Client: The target is an HD/PDEase domain-containing protein from Eubacteriales: MYPTQEKAEALLAEARQQYDLVSQTHGRWDDHCRTAARCARAIAARCPGLDPDKAYVLGLLHDIGRRWGDGHLRHVYYGWQYMMQLGYDDAARICLTHSFQIQRMDAYIGRRDIPPQALNELEQALKAAVYDDYDRLIQLCDSIAGTDGPVDMAARMEDVRRRYGSYPQDKWDRNFELKGYFEHWAGAGLYQIVGAPRPL

The starting nanobody is: QVQLVESGGGLVQAGGTLKLSCAASGSISSFNSMAWYRQAPGKQRELVASIYINGKIIYADSVKGRFTISKDNAENTLYLRMNSLKPEDTAVYYCKAQRLGSPGIDNYWGQGTQVTVSS

Computed backbone of the complex, before any changes:
């Protein structure tokens, strides 16, 4: 279950309004989501068996948990819970999995800013998740989505490594595996499909 | 304010069955989730099972296939049926309810009920 594009756009607009009431940074996470959505739609349109409209909606909603402010792991937890509350199970799984190309809690890069019991709950949910190609697609699109359009994947990962001091090698390699997986399926290079990468 | 009161704990031999209940002082239909957690002496509180407003259920690996979570909105009660009990299931079992609020998530906890599984 996932919402119509019209409903997803309304949810994103409402989440933006709520975010601005509580955020100190006022980050452009919604523009990032729109980039991820456009990339996901473009890739899905070239992959027989994927639904471009579904891919777009899932891309729009993957960071919806930022409705509750400037968090790290919190946005994963809140987005997952929020989408389940609304009955959008496909979007809820994407919120849960989009930062977990490696299906383990230690793959998360950032602060684990939720209580220990919520962390345990999230870890159990992650272990129980069964990834499909929409999980893989949104993970790829999230790794290249800038606020003004797609960016170079390696440059983005290097920027994360610089800011956080490390980047798990298995997660790094997995991002390139996902890129190759969808390029093979689509029959074209990633940046031929989604457009030339913009500067960071 | 919602109060949660657990009952149904006790002493049971390995292989036995217990059914825990969690009575809420108000309607449970508005919670985005309800869950059972447990805490053994000297260990951190851990998830046992959770049930979400959309009907999704998650079990910890250690109890999957042996325990069943359910709820009754009309009775405002959460249940945990525990089959094939093992000594490692010995713990205080807590009921939890969660509501999405602003700016965060509101959690409500019961006082716990003791489950002791003897060999």
């Amino acid at each position: 279950m996932y919402p119509t594009q019209e409903k997803a756009e309304a949810l994103l607009a409402e989440a933006r309004q709520q975010y601005d009431l509580v955020s100190q940074t006022h980050g452009r996470w919604d523009d990032h989501c729109r980039t991820a959505a456009r990339c996901a739609r473009a890739i899905a349109a070239r992959c027989p068996g994927l639904d471009p409209d579904k891919a777009y909606v899932l891309g729009l909603l993957h960071d919806i948990g930022r409705r509750w402010g400037d968090g790290h792991l919190r946005h994963v937890y809140y987005g997952w819970q929020y989408m389940m509350q609304l009955g959008y199970d496909d979007a809820a799984r994407i919120c849960l999995t989009h930062s977990f190309q490696i299906q383990r809690m230690d793959a998360y890069i950032g602060r684990r800013d939720i209580p220990p019991q919520a962390l345990n709950e999230l870890e159990q949910a992650l272990k129980a998740a069964v990834y499909d190609d929409y999980d893989r697609l949104i993970q790829l699109c999230d790794s290249i989505a800038g606020t003004d359009g797609p960016v170079d994947m390696a440059a983005r990962m290097e920027d994360v490594r610089r800011r956080y001091g490390s980047y798990p090698q298995d997660k790094w390699d997995r991002n390139f595996e996902l890129k190759g997986y969808f390029e093979h399926w689509a029959g074209a290079g990633l940046y031929q499909i989604v457009g030339a990468p913009r500067p960071l | 304010q919602v109060q949660l009161v657990e009952s149904g704990g006790g002493l049971v031999q390995a292989g036995g069955t217990l059914k825990l209940s969690c009575a809420a002082s108000g309607s449970i239909s508005s919670f985005n989730s309800m869950a059972w957690y447990r805490q053994a002496p000297g260990k951190q509180r851990e998830l046992v099972a959770s049930i979400y407003i959309n009907g999704k259920i998650i079990y910890a690996d250690s109890v999957k296939g042996r325990f069943t979570i359910s709820k009754d909105n009309a009775e405002n009660t959460l249940y945990l049926r525990m089959n094939s009990l093992k000594p490692e299931d010995t713990a205080v079992y807590y009921c939890k309810a969660q509501r999405l609020g602003s700016p965060g998530i509101d959690n409500y906890w019961g006082q716990g009920t003791q489950v002791t599984v003897s060999s």

Consultant: All structures and binding outcomes here are computed predictions, with no experimental measurement behind them.

Client: Numbering each chain sequentially, the first step is G101→A in the binder's CDR3, where the glycine backbone hydrogen-bonds to target W68. Which way would predicted binding move?

Consultant: Sharply downward. The variant has no reliably modeled pose. The loop may need glycine's flexibility or small size to present its backbone to the target.

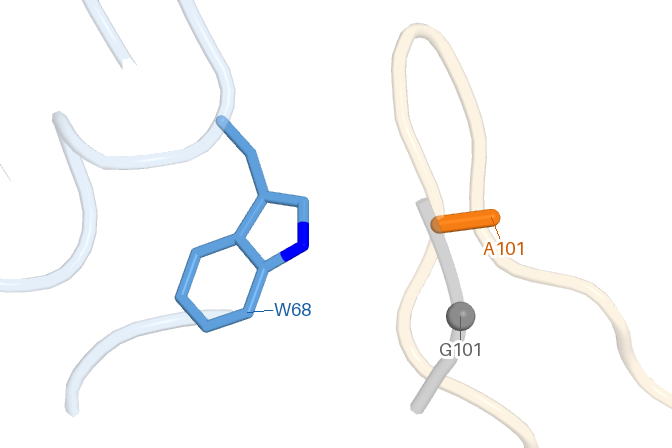
G101→A beside target W68, with the old side chain gray, the new one orange and target residues blue. These views use one predicted model apiece and draw its polar contacts as dashes; some don't hold up in repeat predictions, and the text doesn't count them.

Client: Binder N32, in CDR1, hydrogen-bonds to target Q81 and rests against Q85. Will N32→L let the binder engage more strongly?

Consultant: No, far less strongly by prediction, and its placement becomes uncertain. Leucine's side chain cannot hydrogen-bond, which probably matters beside these glutamines.

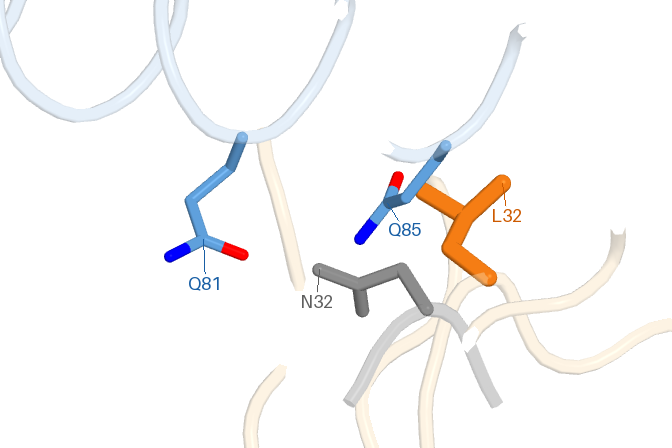
N32→L with target Q81 and Q85.

Client: L100 in CDR3 lies against target W68, Q81, Y82 and Q85. Should L100→Q bind worse than the best design so far?

Consultant: Yes, it is predicted to bind far worse, with no dependable pose. A polar amide may be a poor substitute for leucine against the aromatic rings.

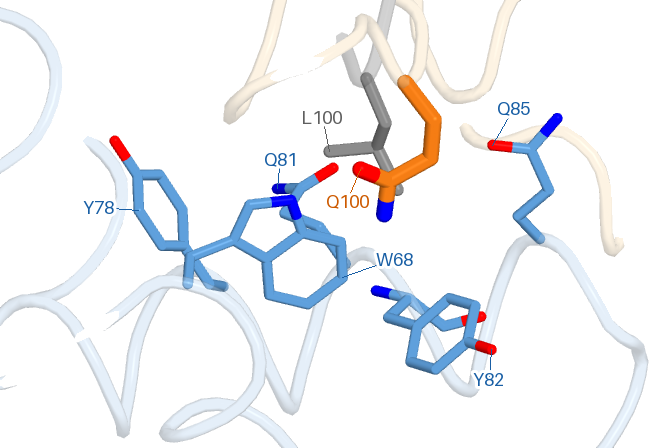
L100→Q with target W68, Y78, Q81, Y82 and Q85.

Client: I58 in CDR2 contacts target W80, Q124 and A125. If the binder acquires I58→L, where does binding go?

Consultant: Strongly upward in the prediction, making this the best design so far. Leucine keeps target Q124 and A125 but leaves W80, while binder K56 gains contact with target D89. Moving the side chain's branch point may let the loop settle better, though the contacts hardly explain so large a gain.

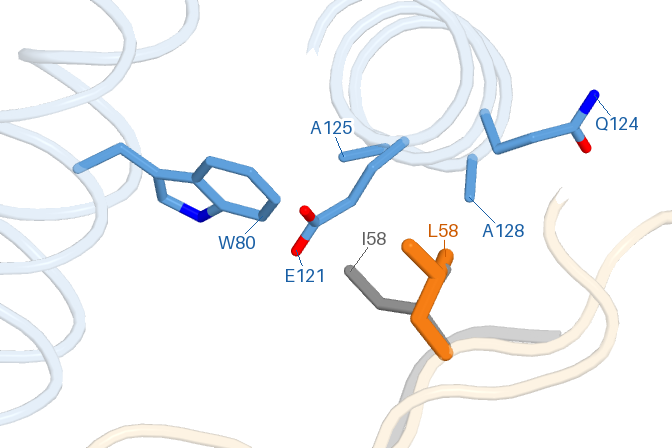
I58→L with target W80, E121, Q124, A125 and A128.

Client: With I58→L carried forward, binder L100 touches target Y78 as well as W68, Q81, Y82 and Q85. Will L100→N strengthen binding?

Consultant: No, predicted binding is about the same, so leucine stays. Asparagine touches target W68 and hydrogen-bonds to Q85, and the pose shifts. Binder N32 trades its bond to target Q81 for contact with Q85, binder Y37 moves from target Q117 to E121, and binder R45 gains a backbone bond to target N120. That rearrangement may offset the lost packing, although it is unclear why glutamine cannot do likewise.

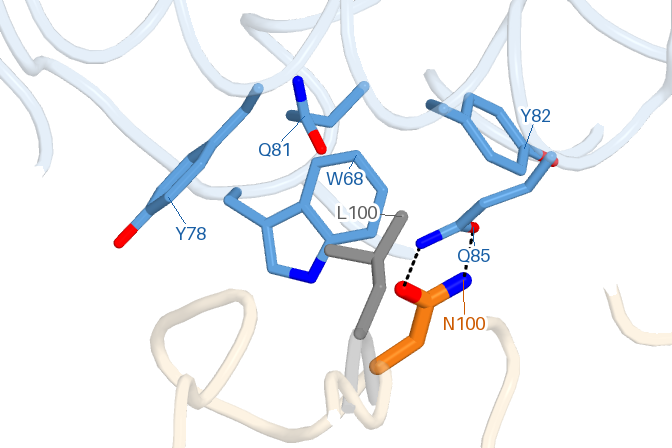
L100→N with target W68, Y78, Q81, Y82 and Q85.

Client: Y52 in CDR2 sits against target W80 and M84 and hydrogen-bonds to E121. Should we expect Y52→R to bind worse?

Consultant: Yes, far worse in the prediction, and no convincing pose emerges. Arginine could in principle pair with the glutamate, but it probably cannot replace the ring's fit against tryptophan and methionine.

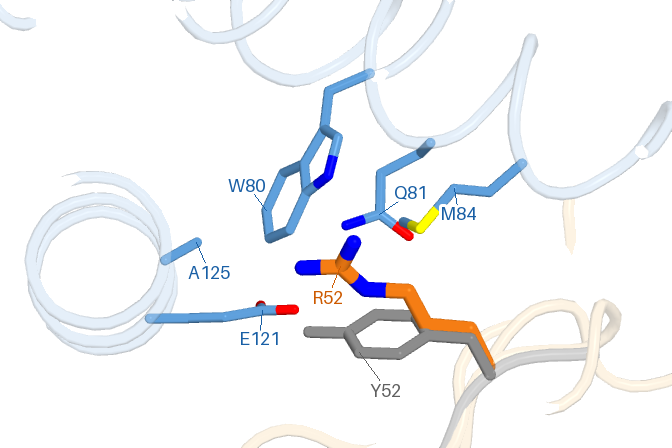
Y52→R laid onto the earlier design's pose, with target W80, Q81, M84, E121 and A125.

Client: G104 in CDR3 only grazes target W68 and Y78. Which direction would G104→D take binding?

Consultant: Downward, according to the prediction. The aspartate forms a salt bridge with target R74, but binder L100 loses contact with target W68. The new charge pair apparently does not repay the disturbed packing.

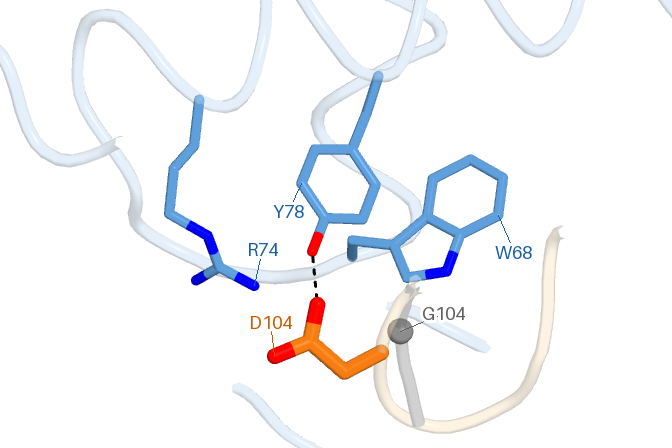
G104→D with target W68, R74 and Y78.

Client: Binder L58 rests on target Q124 and A125. Will L58→F give a stronger hold?

Consultant: No, a much weaker one is predicted, without a trustworthy pose. The rigid ring may be too bulky for the space along this target helix.

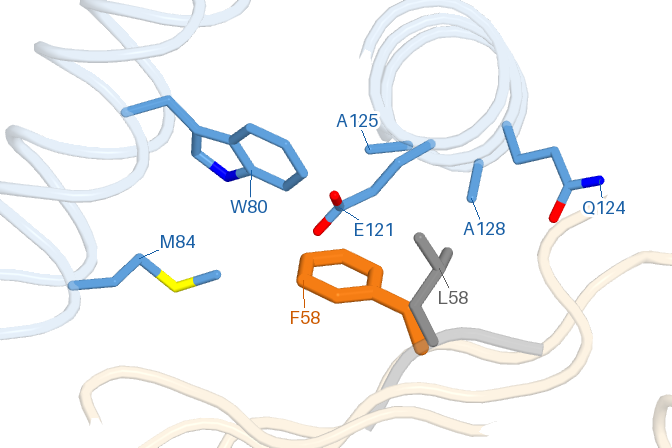
L58→F with target W80, M84, E121, Q124, A125 and A128.

Client: Y52→L replaces the binder tyrosine that meets target W80, M84 and E121. Should that variant bind worse?

Consultant: Yes, computed binding falls steeply, and the binder cannot be placed with confidence. Leucine is hydrophobic but has neither ring nor hydroxyl. Together with the arginine result, this suggests the site favors tyrosine's combination of flat packing and hydrogen bonding.

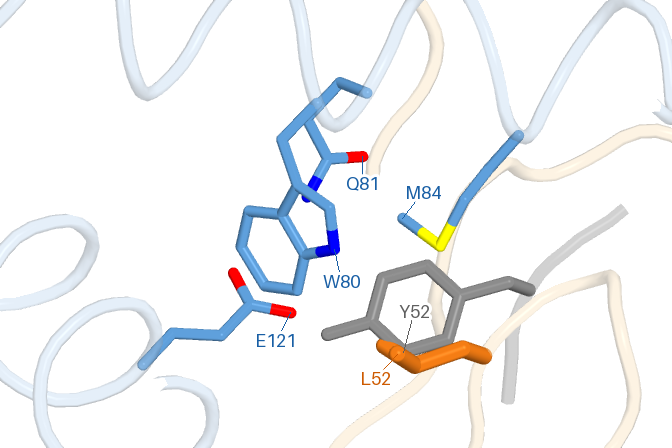
Y52→L with target W80, Q81, M84 and E121.

Client: Binder N32 still hydrogen-bonds to target Q81. Suppose the best design so far acquires N32→F: how does binding move?

Consultant: Far downward, the prediction says, again with no settled pose. Both hydrophobic replacements fare badly here, which points to a need for a small polar side chain.

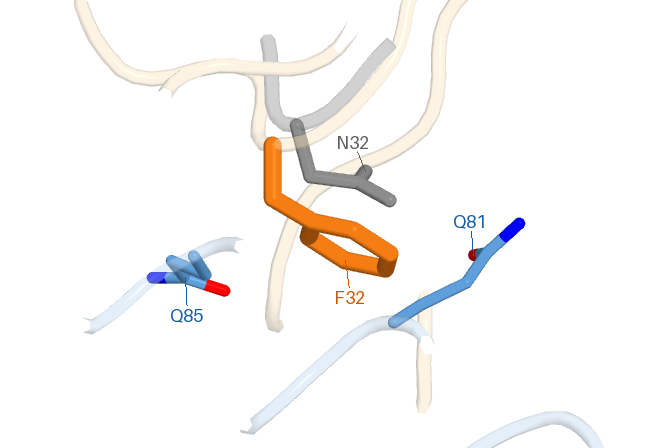
N32→F with target Q81 and Q85.

Client: N54 in CDR2 touches target M84 and hydrogen-bonds to D89. Will N54→E engage the target more strongly?

Consultant: No, it is modeled to bind much less strongly. Glutamate keeps the M84 contact but brings a negative charge close to target D89, so repulsion probably replaces the hydrogen bond. Elsewhere, binder N32 gains contact with target Q85, and binder I105 exchanges target Y77 for W68.

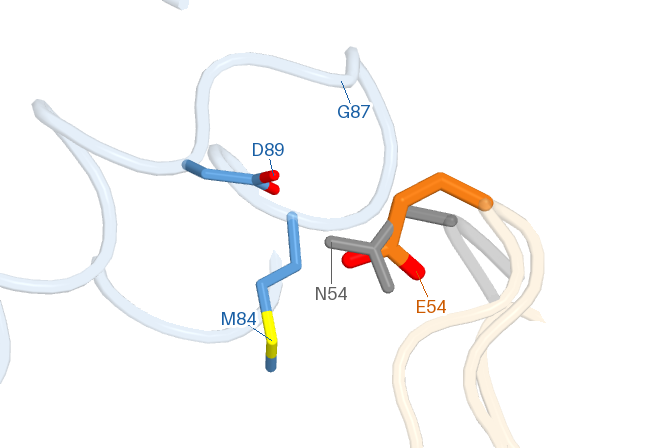
N54→E with target M84, G87 and D89.

Client: S50 in the binder's framework just brushes target E121. Should S50→Y bind worse than the best design so far?

Consultant: Yes, the predicted loss is large. Yet the tyrosine both presses against target E121 and hydrogen-bonds to it, so the contacts do not explain the result. It may crowd a glutamate that already has binder partners.

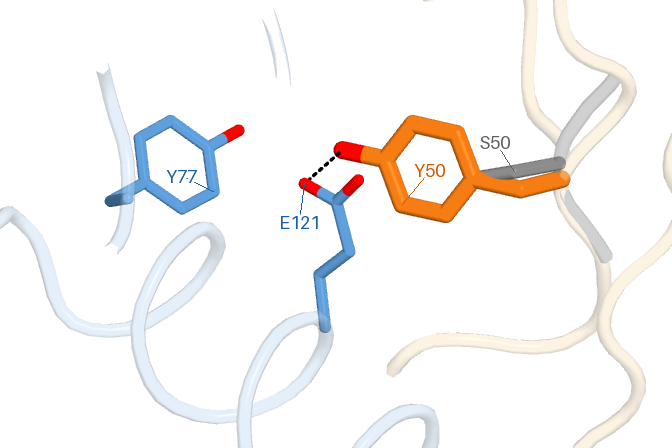
S50→Y with target Y77 and E121.

Client: I105 in CDR3 nestles against target Y77 and Y78, with a backbone hydrogen bond to Y78. Where would I105→V send binding?

Consultant: Downward, by prediction. Valine still touches target Y78 but loses Y77 and the backbone bond. Isoleucine's extra carbon seems to provide the reach to span both rings.

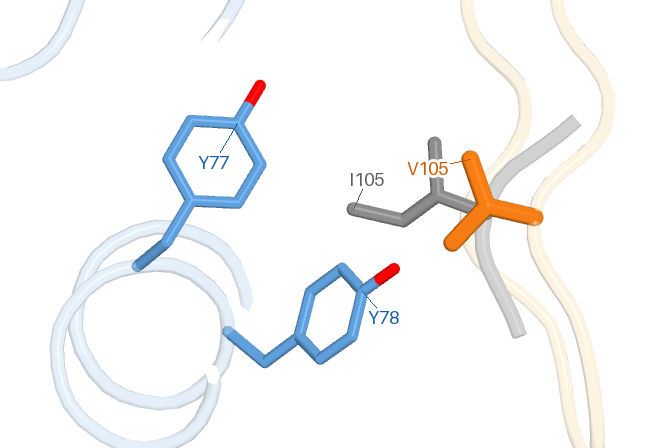
I105→V with target Y77 and Y78.

Client: Q98 in CDR3 hydrogen-bonds to target Y77. Will the mutation Q98→K make the binder hold more strongly?

Consultant: Yes, stronger binding is predicted, and this becomes the best design so far. Lysine keeps the bond to target Y77, adds one to Q81 and forms a salt bridge with E121. Binder N32 now bonds to the backbone of target Q81 and to Q85, in place of its earlier Q81 bond. A long, positive side chain likely suits this polar, acidic patch.

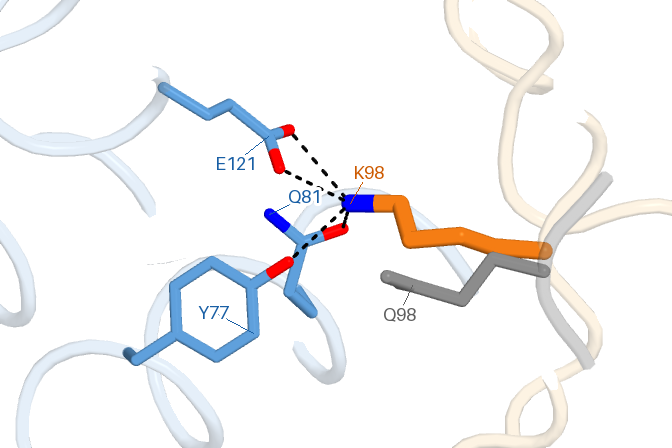
Q98→K with target Y77, Q81 and E121.

Client: With Q98→K also carried forward, this step is L58→P, at the binder leucine touching target Q124 and A125. Should it bind worse?

Consultant: Yes, much worse, going by the prediction. Proline makes no consistent contact with the target. It probably lacks the reach, and it may also distort the binder's backbone.

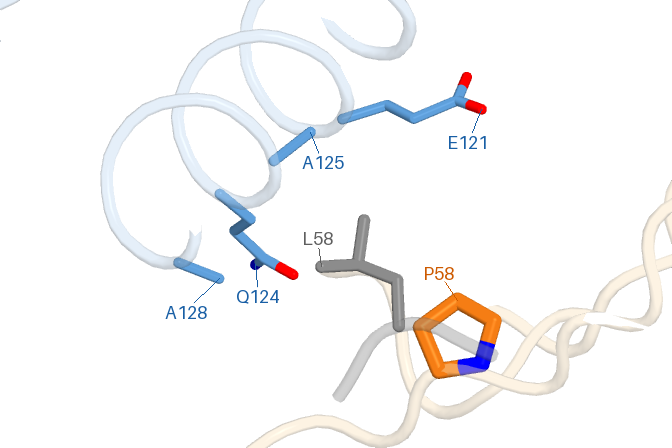
L58→P with target E121, Q124, A125 and A128.

Client: Binder N54 retains its contact with target M84 and its hydrogen bond to D89. Which way would binding move with N54→M?

Consultant: It is expected to drop sharply. Methionine gives up both partners and touches target G87 instead. Binder P103 gains a backbone bond to target W68, while target Y78 loses its contact with binder L100 and its bond to the backbone of binder I105. As with glutamate, losing the hydrogen-bond donor for target D89 is a likely cause.

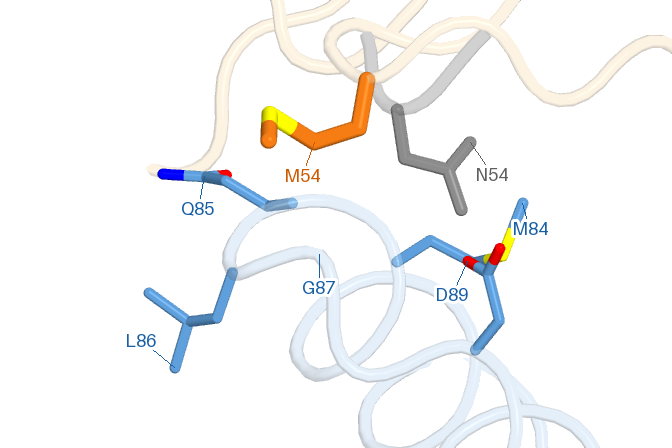
N54→M with target M84, Q85, L86, G87 and D89.

Client: Which design comes out best overall?

Consultant: The one carrying I58→L + Q98→K, which has a confidently modeled interface and is predicted to bind far better than the starting nanobody: QVQLVESGGGLVQAGGTLKLSCAASGSISSFNSMAWYRQAPGKQRELVASIYINGKILYADSVKGRFTISKDNAENTLYLRMNSLKPEDTAVYYCKAKRLGSPGIDNYWGQGTQVTVSS

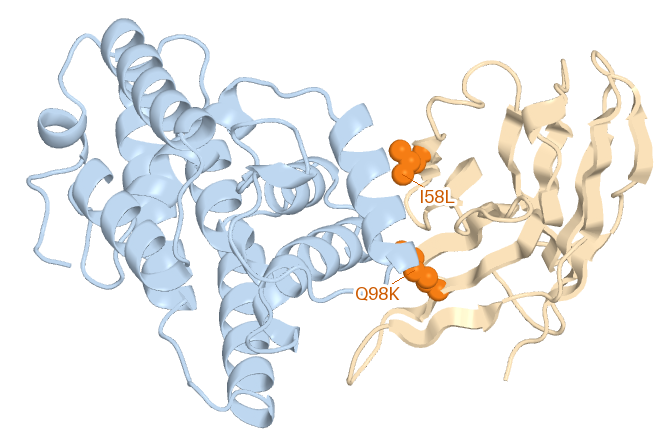
The whole final complex, with the target pale blue, the binder pale orange and the side chains of I58→L + Q98→K as orange spheres.

Client: So what does this target want from a binder?

Consultant: The predictions favor closely fitted side chains against its helices. On the binder, that means leucine at 58 against target Q124 and A125, tyrosine at 52 across target W80, M84 and E121, and isoleucine at 105 spanning target Y77 and Y78. Leucine at 100 suits the aromatic patch around target W68, though asparagine does about as well in a shifted pose. Framework residues Y37, L47 and W109 also meet the target, but no step tests them.

For polar contacts, they favor lysine at binder position 98, linking target Y77, Q81 and E121, asparagine at 32 for target Q81 and Q85, and asparagine at 54 for target D89. The binder's glycines at 101 and 104 appear best left alone.

They argue against hydrophobic replacements at binder positions 32 and 54, negative charge beside target D89, and, on the binder, losing the tyrosine at 52, shortening 105, glutamine at 100, a bulky ring at 50 or 58, and proline at 58. A new salt bridge or hydrogen bond is not enough by itself, and seems most useful when the surrounding packing survives.